# Nanobody mutants against ribosomal protein uL24

The target is large ribosomal subunit protein uL24 from unclassified Planctomycetota.

Target sequence: MKFKRGDKVVVIAGNNKGANGEILLVDRENGRVIVDGVNLRWKHRKSTDPQNPKGERVQEACSVHASNVMLLDPSTGKGTRKRPSSEG

Starting nanobody, numbered sequentially: QWQLVESGGGLVQAGGSLRLSCTASGFTSSEYLTGWYRQTAGNEREWVAFITSKGVIVYADSVKGRFTISRDNAKNTVYLQMNSLKPEDTAVYYCAAARYDDGDDFDYWGQGTPVTVSS

Structure prediction before any mutation:
């Protein structure tokens, strides 16, 4: 199955199993996808401003293998192999 | 009228650093998925790094740990700090912005800024 940005998906395997979100980017060369809200890691970025020495926290998203996601069926909350027929 | 204008490209030796800037006008880039693609001769564009409207950052595996994306909302500008550059990072770097619900299309593209990393 080929995914595209904007697809709603659920993670069906791996450390992020059960998470869902929208595809942000597709890494077709490596067979991976970036899903909004999935596989997030907090990183602390240090401030280079001596007037404000506290850094800030940012979230990074890591890709997941495309074989570990399925399109989300919003009526069941489960993965589906069928791309929903679009009313829109 | 919308625009994305890149700057900061150039020639650098391997191991060096460059900082790219992408300034948006005519729209607020922080409301969009905004970041960079790059393209080498004869190949399709590949994504590099993006930042979401909520500040979530994503990197391609090939640049993790070497590149840092950031945003200055007051300047409507997104930056790409490129450290530990390698010859394979040689490409034209494009700034791009897209709505999350727009499929594979990007709404806005810059004209590109060339980066050459010599060994």
């Amino acid at each position: 199955m080929k995914f595209k940005r904007g697809d709603k998906v659920v993670v069906i395997a791996g450390n992020n199993k059960g998470a869902n979100g929208e595809i942000l980017l597709v890494d077709r060369e490596n067979g991976r996808v970036i899903v909004d809200g999935v596989n997030l890691r907090w990183k602390h970025r240090k401030s280079t401003d001596p007037q404000n020495p506290k850094g800030e926290r940012v979230q990074e998203a890591c890709s997941v293998h495309a074989s570990n996601v399925m399109l989300l069926d919003p009526s069941t909350g489960k993965g589906t192999r069928k791309r929903p027929s679009s009313e829109g | 009228q919308w625009q994305l204008v890149e700057s900061g490209g150039g020639l650098v030796q391997a191991g060096g650093s460059l900082r790219l800037s992408c300034t948006a006008s005519g729209f607020t880039s922080s409301e969009y998925l905004t970041g960079w693609y790059r393209q080498t001769a004869g190949n399709e564009r590949e994504w590099v790094a993006f930042i979401t409207s909520k500040g979530v950052i994503v990197y391609a595996d090939s640049v993790k740990g070497r590149f840092t994306i950031s945003r200055d909302n007051a300047k409507n500008t997104v930056y790409l700090q490129m450290n530990s550059l390698k010859p394979e990072d040689t490409a034209v770097y494009y700034c791009a912005a897209a709505r999350y619900d727009d499929g594979d299309d990007f709404d806005y593209w810059g004209q590109g800024t060339p980066v050459t990393v010599s060994s």

All structures and binding outcomes here are predictions, with no experimental measurements behind them.

## Arg99→Gly

The Arg99→Gly mutant's affinity is estimated to be lower than that of the starting design, which remains the current lead. In the binder's CDR3, the Arg99 backbone hydrogen-bonds to target Arg5. The mutant cannot be placed reliably on the target, perhaps because glycine makes the loop too flexible.

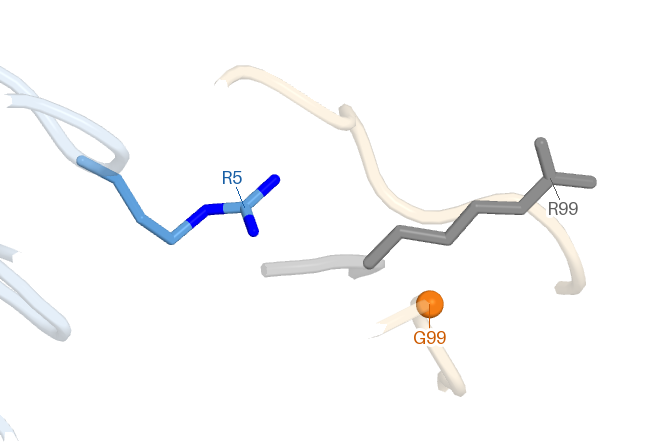
Arg99→Gly beside target Arg5, with the old side chain gray, the new residue orange and the target blue. In every panel, a dashed line is a polar contact in that particular model; only those that persist from model to model count as bonds in the text.

## Asp104→Gln

If Asp104→Gln is introduced into CDR3, binding is predicted to improve. Asp104 forms a salt bridge with target Arg28 and a hydrogen bond to the Arg5 backbone, whereas Gln104 bonds to Arg5 through its own backbone. Binder Gly103 loses its bonds to Arg5, but binder Leu33 now meets target Leu24, and framework Trp47 bonds to the backbone of target Val26. These gains may outweigh the lost salt bridge. The swap is kept.

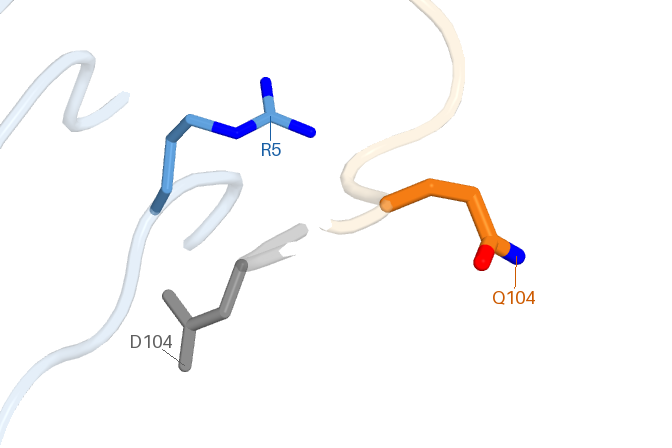
Asp104→Gln near target Arg5, with the old binder laid onto the new pose.

## Phe50→Arg + Tyr59→Phe

Introduced into CDR2, Phe50→Arg + Tyr59→Phe gives a severely compromised predicted affinity. In the current lead, Phe50 rests against target Leu25 and Tyr59 against target Glu60, while the mutant has no dependable pose. A charge beside the nonpolar leucine is a plausible cause, though neither swap is tested alone. Both are dropped.

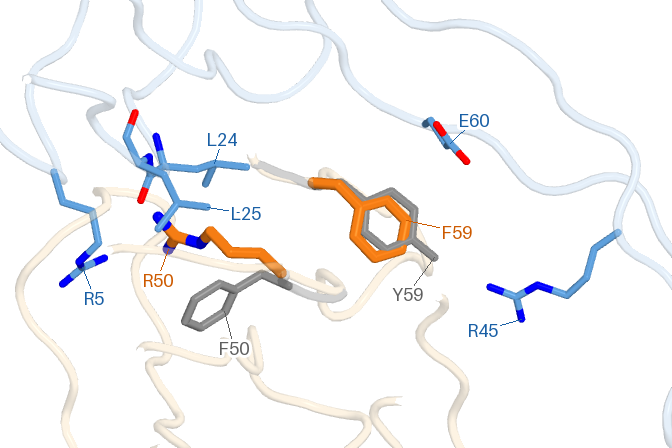
Phe50→Arg + Tyr59→Phe laid onto the earlier pose, near target Leu25, Arg45 and Glu60.

## Val58→Ile

The Val58→Ile mutant's affinity is estimated to exceed that of the current lead. Both side chains at this CDR2 position lie against target Leu25 and Ile34, and isoleucine's extra carbon probably fills this hydrophobic patch more snugly. Ile58 is carried forward.

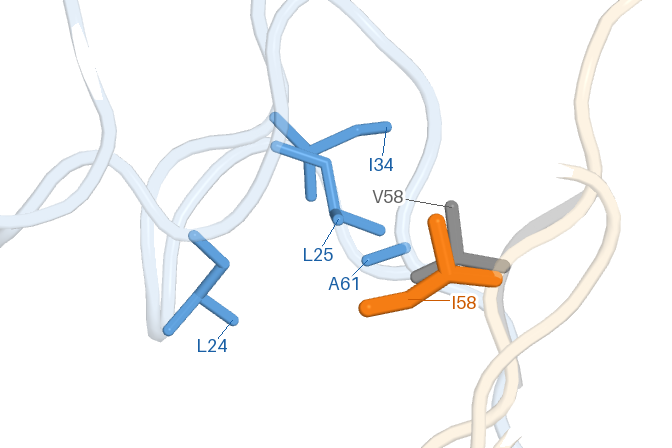
Val58→Ile with target Leu24, Leu25, Ile34 and Ala61.

## Gln104→Glu

With Gln104→Glu in CDR3, binding is expected to weaken. Gln104 has no persistent contact in the current lead, and Glu104 reaches target Lys4. However, binder Trp47 trades its hydrogen bond to target Val26 for contact with Asp27, and binder Val56 loses target Glu60. Taken with the aspartate result, this suggests that negative charge is unfavorable here. Gln104 stays.

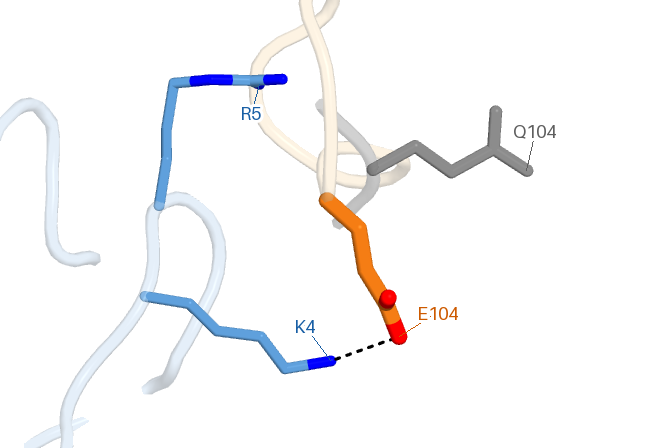
Gln104→Glu with target Lys4 and Arg5.

## Tyr100→Lys

Placed in CDR3, Tyr100→Lys leaves the computed affinity roughly conserved. Tyrosine's contact with target Leu24 gives way to a salt bridge with target Asp36. The cost of stripping water from both charges may offset their attraction. The current lead is unchanged.

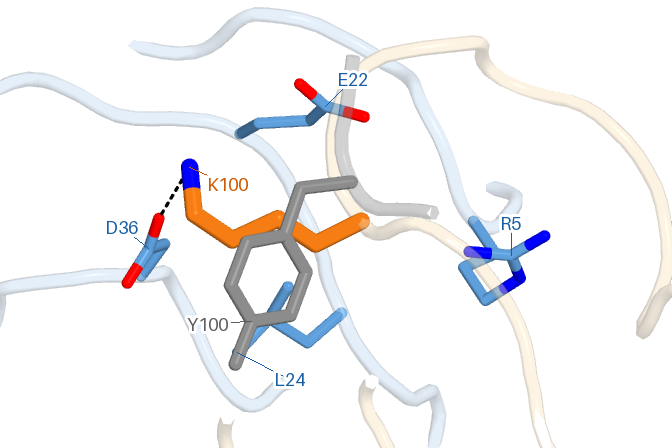
Tyr100→Lys with target Glu22, Leu24 and Asp36.

## Ile57→Lys

The Ile57→Lys mutant's affinity is estimated to be far below that of the current lead. This CDR2 residue keeps its backbone-to-backbone hydrogen bonds with target Gln59 and Ala61 and its contact with Val58, but loses Glu60. The pairing with this target strand seems to need a hydrophobic side chain alongside it. The swap is discarded.

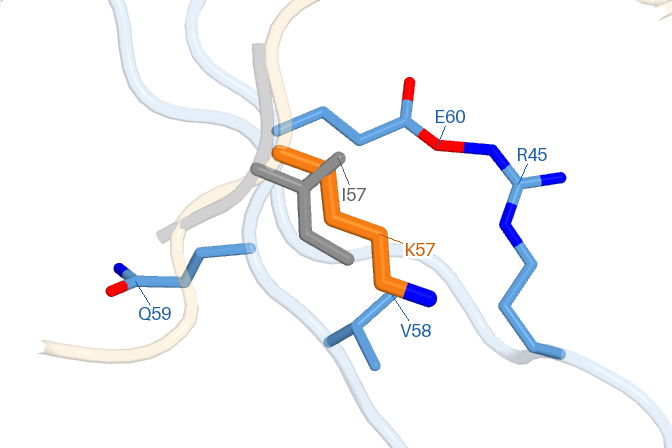
Ile57→Lys with target Arg45, Val58, Gln59 and Glu60.

## Val56→Asn

If Val56→Asn is introduced into CDR2, binding is predicted to weaken sharply. Valine sits against target Glu60 and Ala61, and the mutant yields no trustworthy complex. A polar amide probably suits this close contact poorly. Val56 is retained.

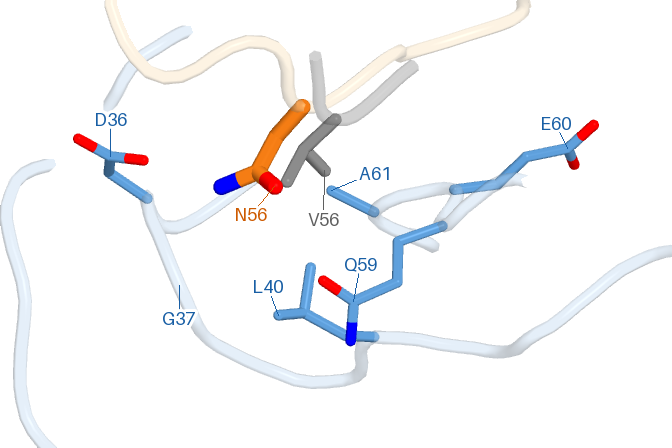
Val56→Asn with target Leu40, Gln59, Glu60 and Ala61.

## Tyr100→Glu

Introduced into CDR3, Tyr100→Glu gives an improved predicted affinity. Glutamate gives up tyrosine's contact with target Leu24 and lies near the like charge of target Asp36, so the contacts do not explain the gain. This mutant becomes the current lead.

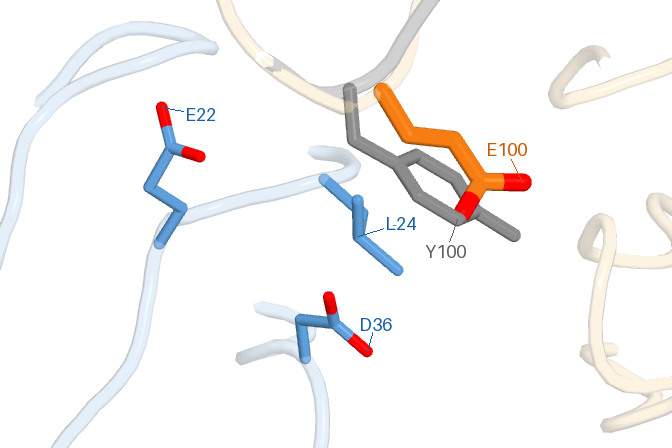
Tyr100→Glu with target Glu22, Leu24 and Asp36.

## Thr52→Asn + Ile57→Tyr + Gln104→Leu

The affinity of Thr52→Asn + Ile57→Tyr + Gln104→Leu is estimated to be lower than that of the current lead. In CDR2, Asn52 grazes target Leu24, as threonine does, and also Asp36, while Tyr57 keeps the strand contacts and adds target Arg45. In CDR3, Leu104 turns a faint contact with target Arg5 into a backbone hydrogen bond, and Glu100 meets Leu24. These added contacts leave the decline unexplained, and no single swap can be blamed. None is kept.

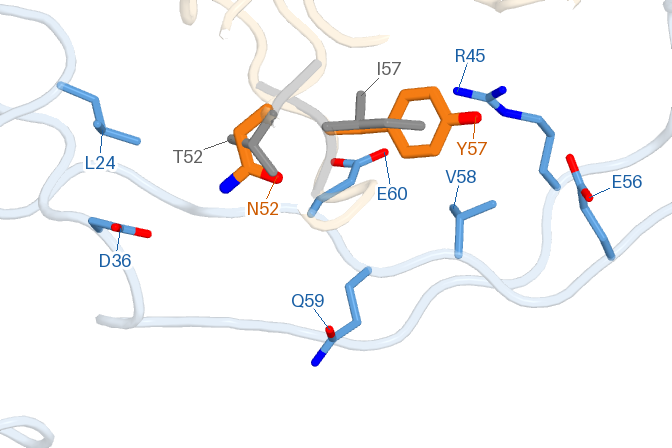
Ile57→Tyr + Thr52→Asn with target Leu24, Asp36, Arg45 and Val58.

## Ala98→Tyr

With Ala98→Tyr in CDR3, binding is expected to weaken. Tyrosine leans on target Arg5, which alanine only brushes, and binder Asp107 gains a salt bridge to the same arginine. Binder Phe106, however, loses target Leu25, a hydrophobic contact that may be worth more in this setting. Ala98 stays.

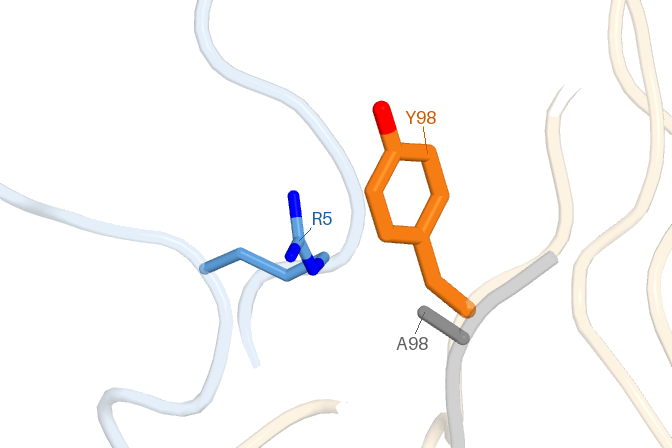
Ala98→Tyr with target Arg5.

## Ile57→Phe + Asp101→His

Introduced together, Ile57→Phe + Asp101→His gives an improved computed affinity. Phe57 preserves the CDR2 backbone pairing and the contact with target Val58, exchanging Glu60 for Arg45. In CDR3, His101 hydrogen-bonds to target Glu22, which the similarly charged aspartate hardly reaches, and Glu100 gains contact with target Leu24. Either swap could be responsible, and both are carried forward.

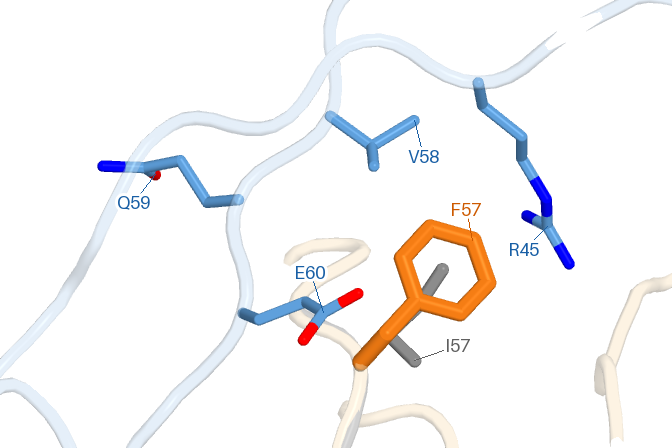
Ile57→Phe with target Arg45, Val58, Gln59 and Glu60.

## Lys54→Tyr + Val56→Lys + Arg99→Tyr

The affinity of Lys54→Tyr + Val56→Lys + Arg99→Tyr is estimated to be far lower than that of the current lead. In CDR2, Tyr54 hydrogen-bonds to target Asp36, which lysine only skims, while Lys56 bonds to target Gln59 but loses valine's contacts with Glu60 and Ala61. In CDR3, Tyr99 keeps the backbone bond to target Arg5. Losing Val56 is a likely cause, given the asparagine result, but the other swaps may contribute. All are dropped.

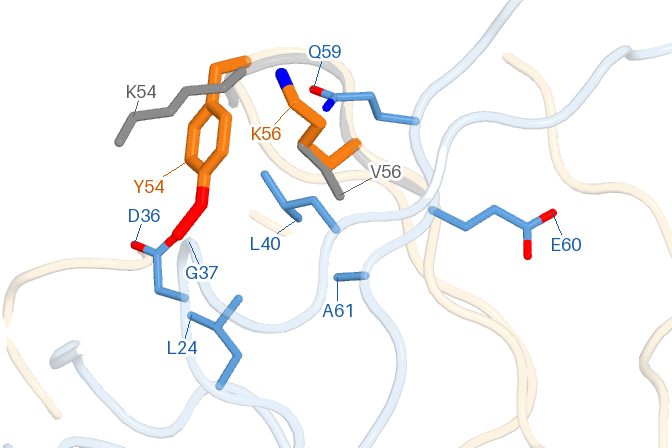
Val56→Lys + Lys54→Tyr with target Asp36, Gln59, Glu60 and Ala61.

## Phe57→Leu

If Phe57→Leu is introduced into CDR2, binding is predicted to stay about the same. Leucine loses target Arg45 but keeps Val58 and the backbone pairing, suggesting that hydrophobic character matters more here than an aromatic ring. The current lead keeps Phe57.

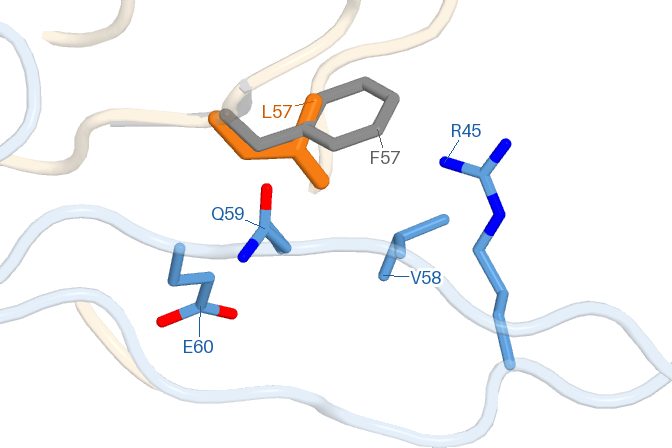
Phe57→Leu with target Arg45, Val58, Gln59 and Glu60.

## Leu33→Phe + Glu100→Asn + Gly103→Arg

Introduced into the binder, Leu33→Phe + Glu100→Asn + Gly103→Arg gives an improved modelled affinity. In CDR1, Phe33 spans target Arg5, Leu24 and Leu25, where leucine meets only Leu24. In CDR3, Asn100 removes the like charge near target Asp36 and bonds to Arg5 through its backbone, while Arg103, like glycine, makes only glancing contact.

Elsewhere, binder Ile58 reaches target Ala61, binder His101 gains contacts with target Arg5 and Glu22, and framework Glu46 no longer lies near target Glu29. Binder Arg99 and Phe106 lose target Arg5 and Leu25, respectively. Broader hydrophobic coverage and less repulsion may both help, but the credit cannot be divided. All three swaps are kept.

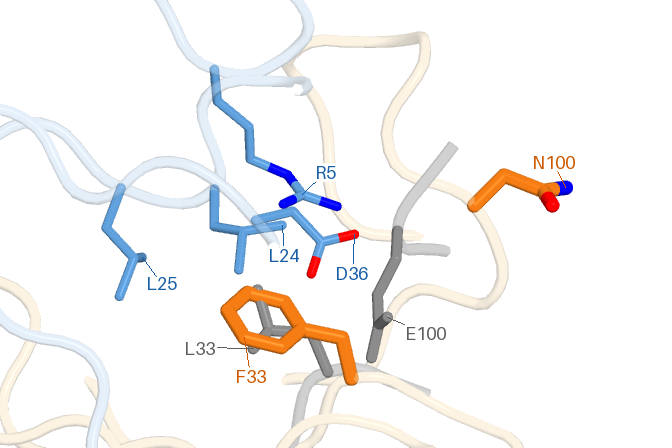
Leu33→Phe + Glu100→Asn with target Arg5, Leu24, Leu25 and Asp36.

## Gln104→Trp

The Gln104→Trp mutant's affinity is estimated to be lower than that of the current lead. Tryptophan keeps glutamine's contact with target Lys4 but loses the backbone bond to Arg5. Binder His101 also loses its bond to Arg5, and binder Ile58 leaves target Ala61. The bulky ring may displace CDR3. Gln104 stays.

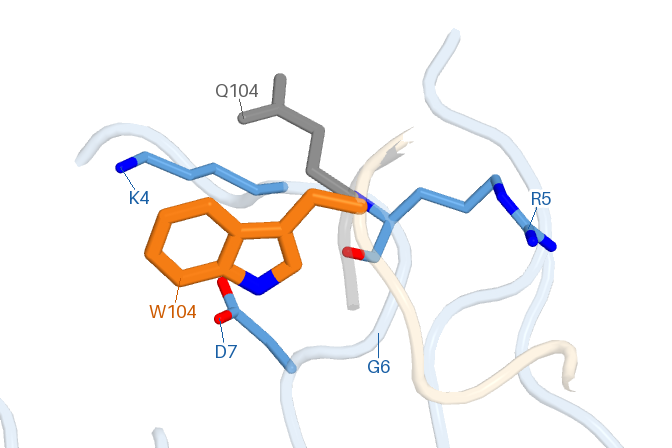
Gln104→Trp with target Lys4, Arg5, Gly6 and Asp7.

## What the target wants from a binder

The best design overall carries Leu33→Phe + Ile57→Phe + Val58→Ile + Tyr100→Asn + Asp101→His + Gly103→Arg + Asp104→Gln. It is predicted to bind far better than the start, with a confidently modelled interface.

Final sequence: QWQLVESGGGLVQAGGSLRLSCTASGFTSSEYFTGWYRQTAGNEREWVAFITSKGVFIYADSVKGRFTISRDNAKNTVYLQMNSLKPEDTAVYYCAAARNHDRQDFDYWGQGTPVTVSS

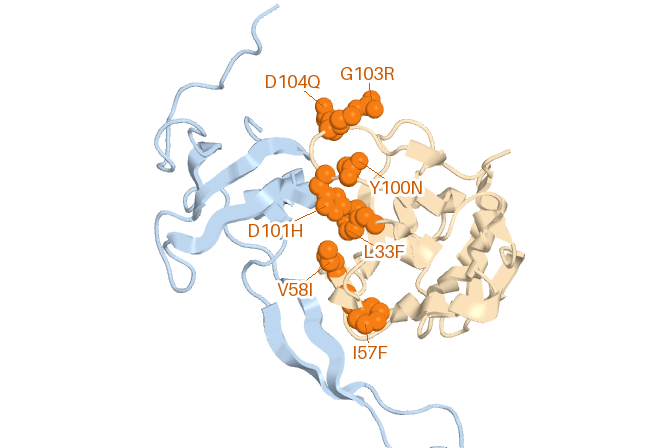
The final complex, with the target pale blue, the binder pale orange and side chains that differ from the start as orange spheres.

The predictions favor a CDR2 whose backbone pairs with target Gln59 and Ala61, supported by valine at binder position 56 and a hydrophobic residue such as phenylalanine or leucine at 57. They also favor nonpolar cover for target Leu24, Leu25 and Ile34, supplied by binder Phe33, Trp47, Phe50 and Ile58, although only Ile58 has its benefit isolated. Around target Lys4, Arg5 and Glu22, the favored CDR3 is polar, with glutamine at 104 and, on evidence from combined swaps, Asn100 and His101.

The predictions argue against polar or charged residues at binder position 56, lysine at 57, tyrosine at 98, glycine at 99, acidic or very bulky residues at 104, and possibly arginine at 50. An added salt bridge or hydrogen bond does not by itself ensure better predicted binding, particularly when it costs a hydrophobic contact.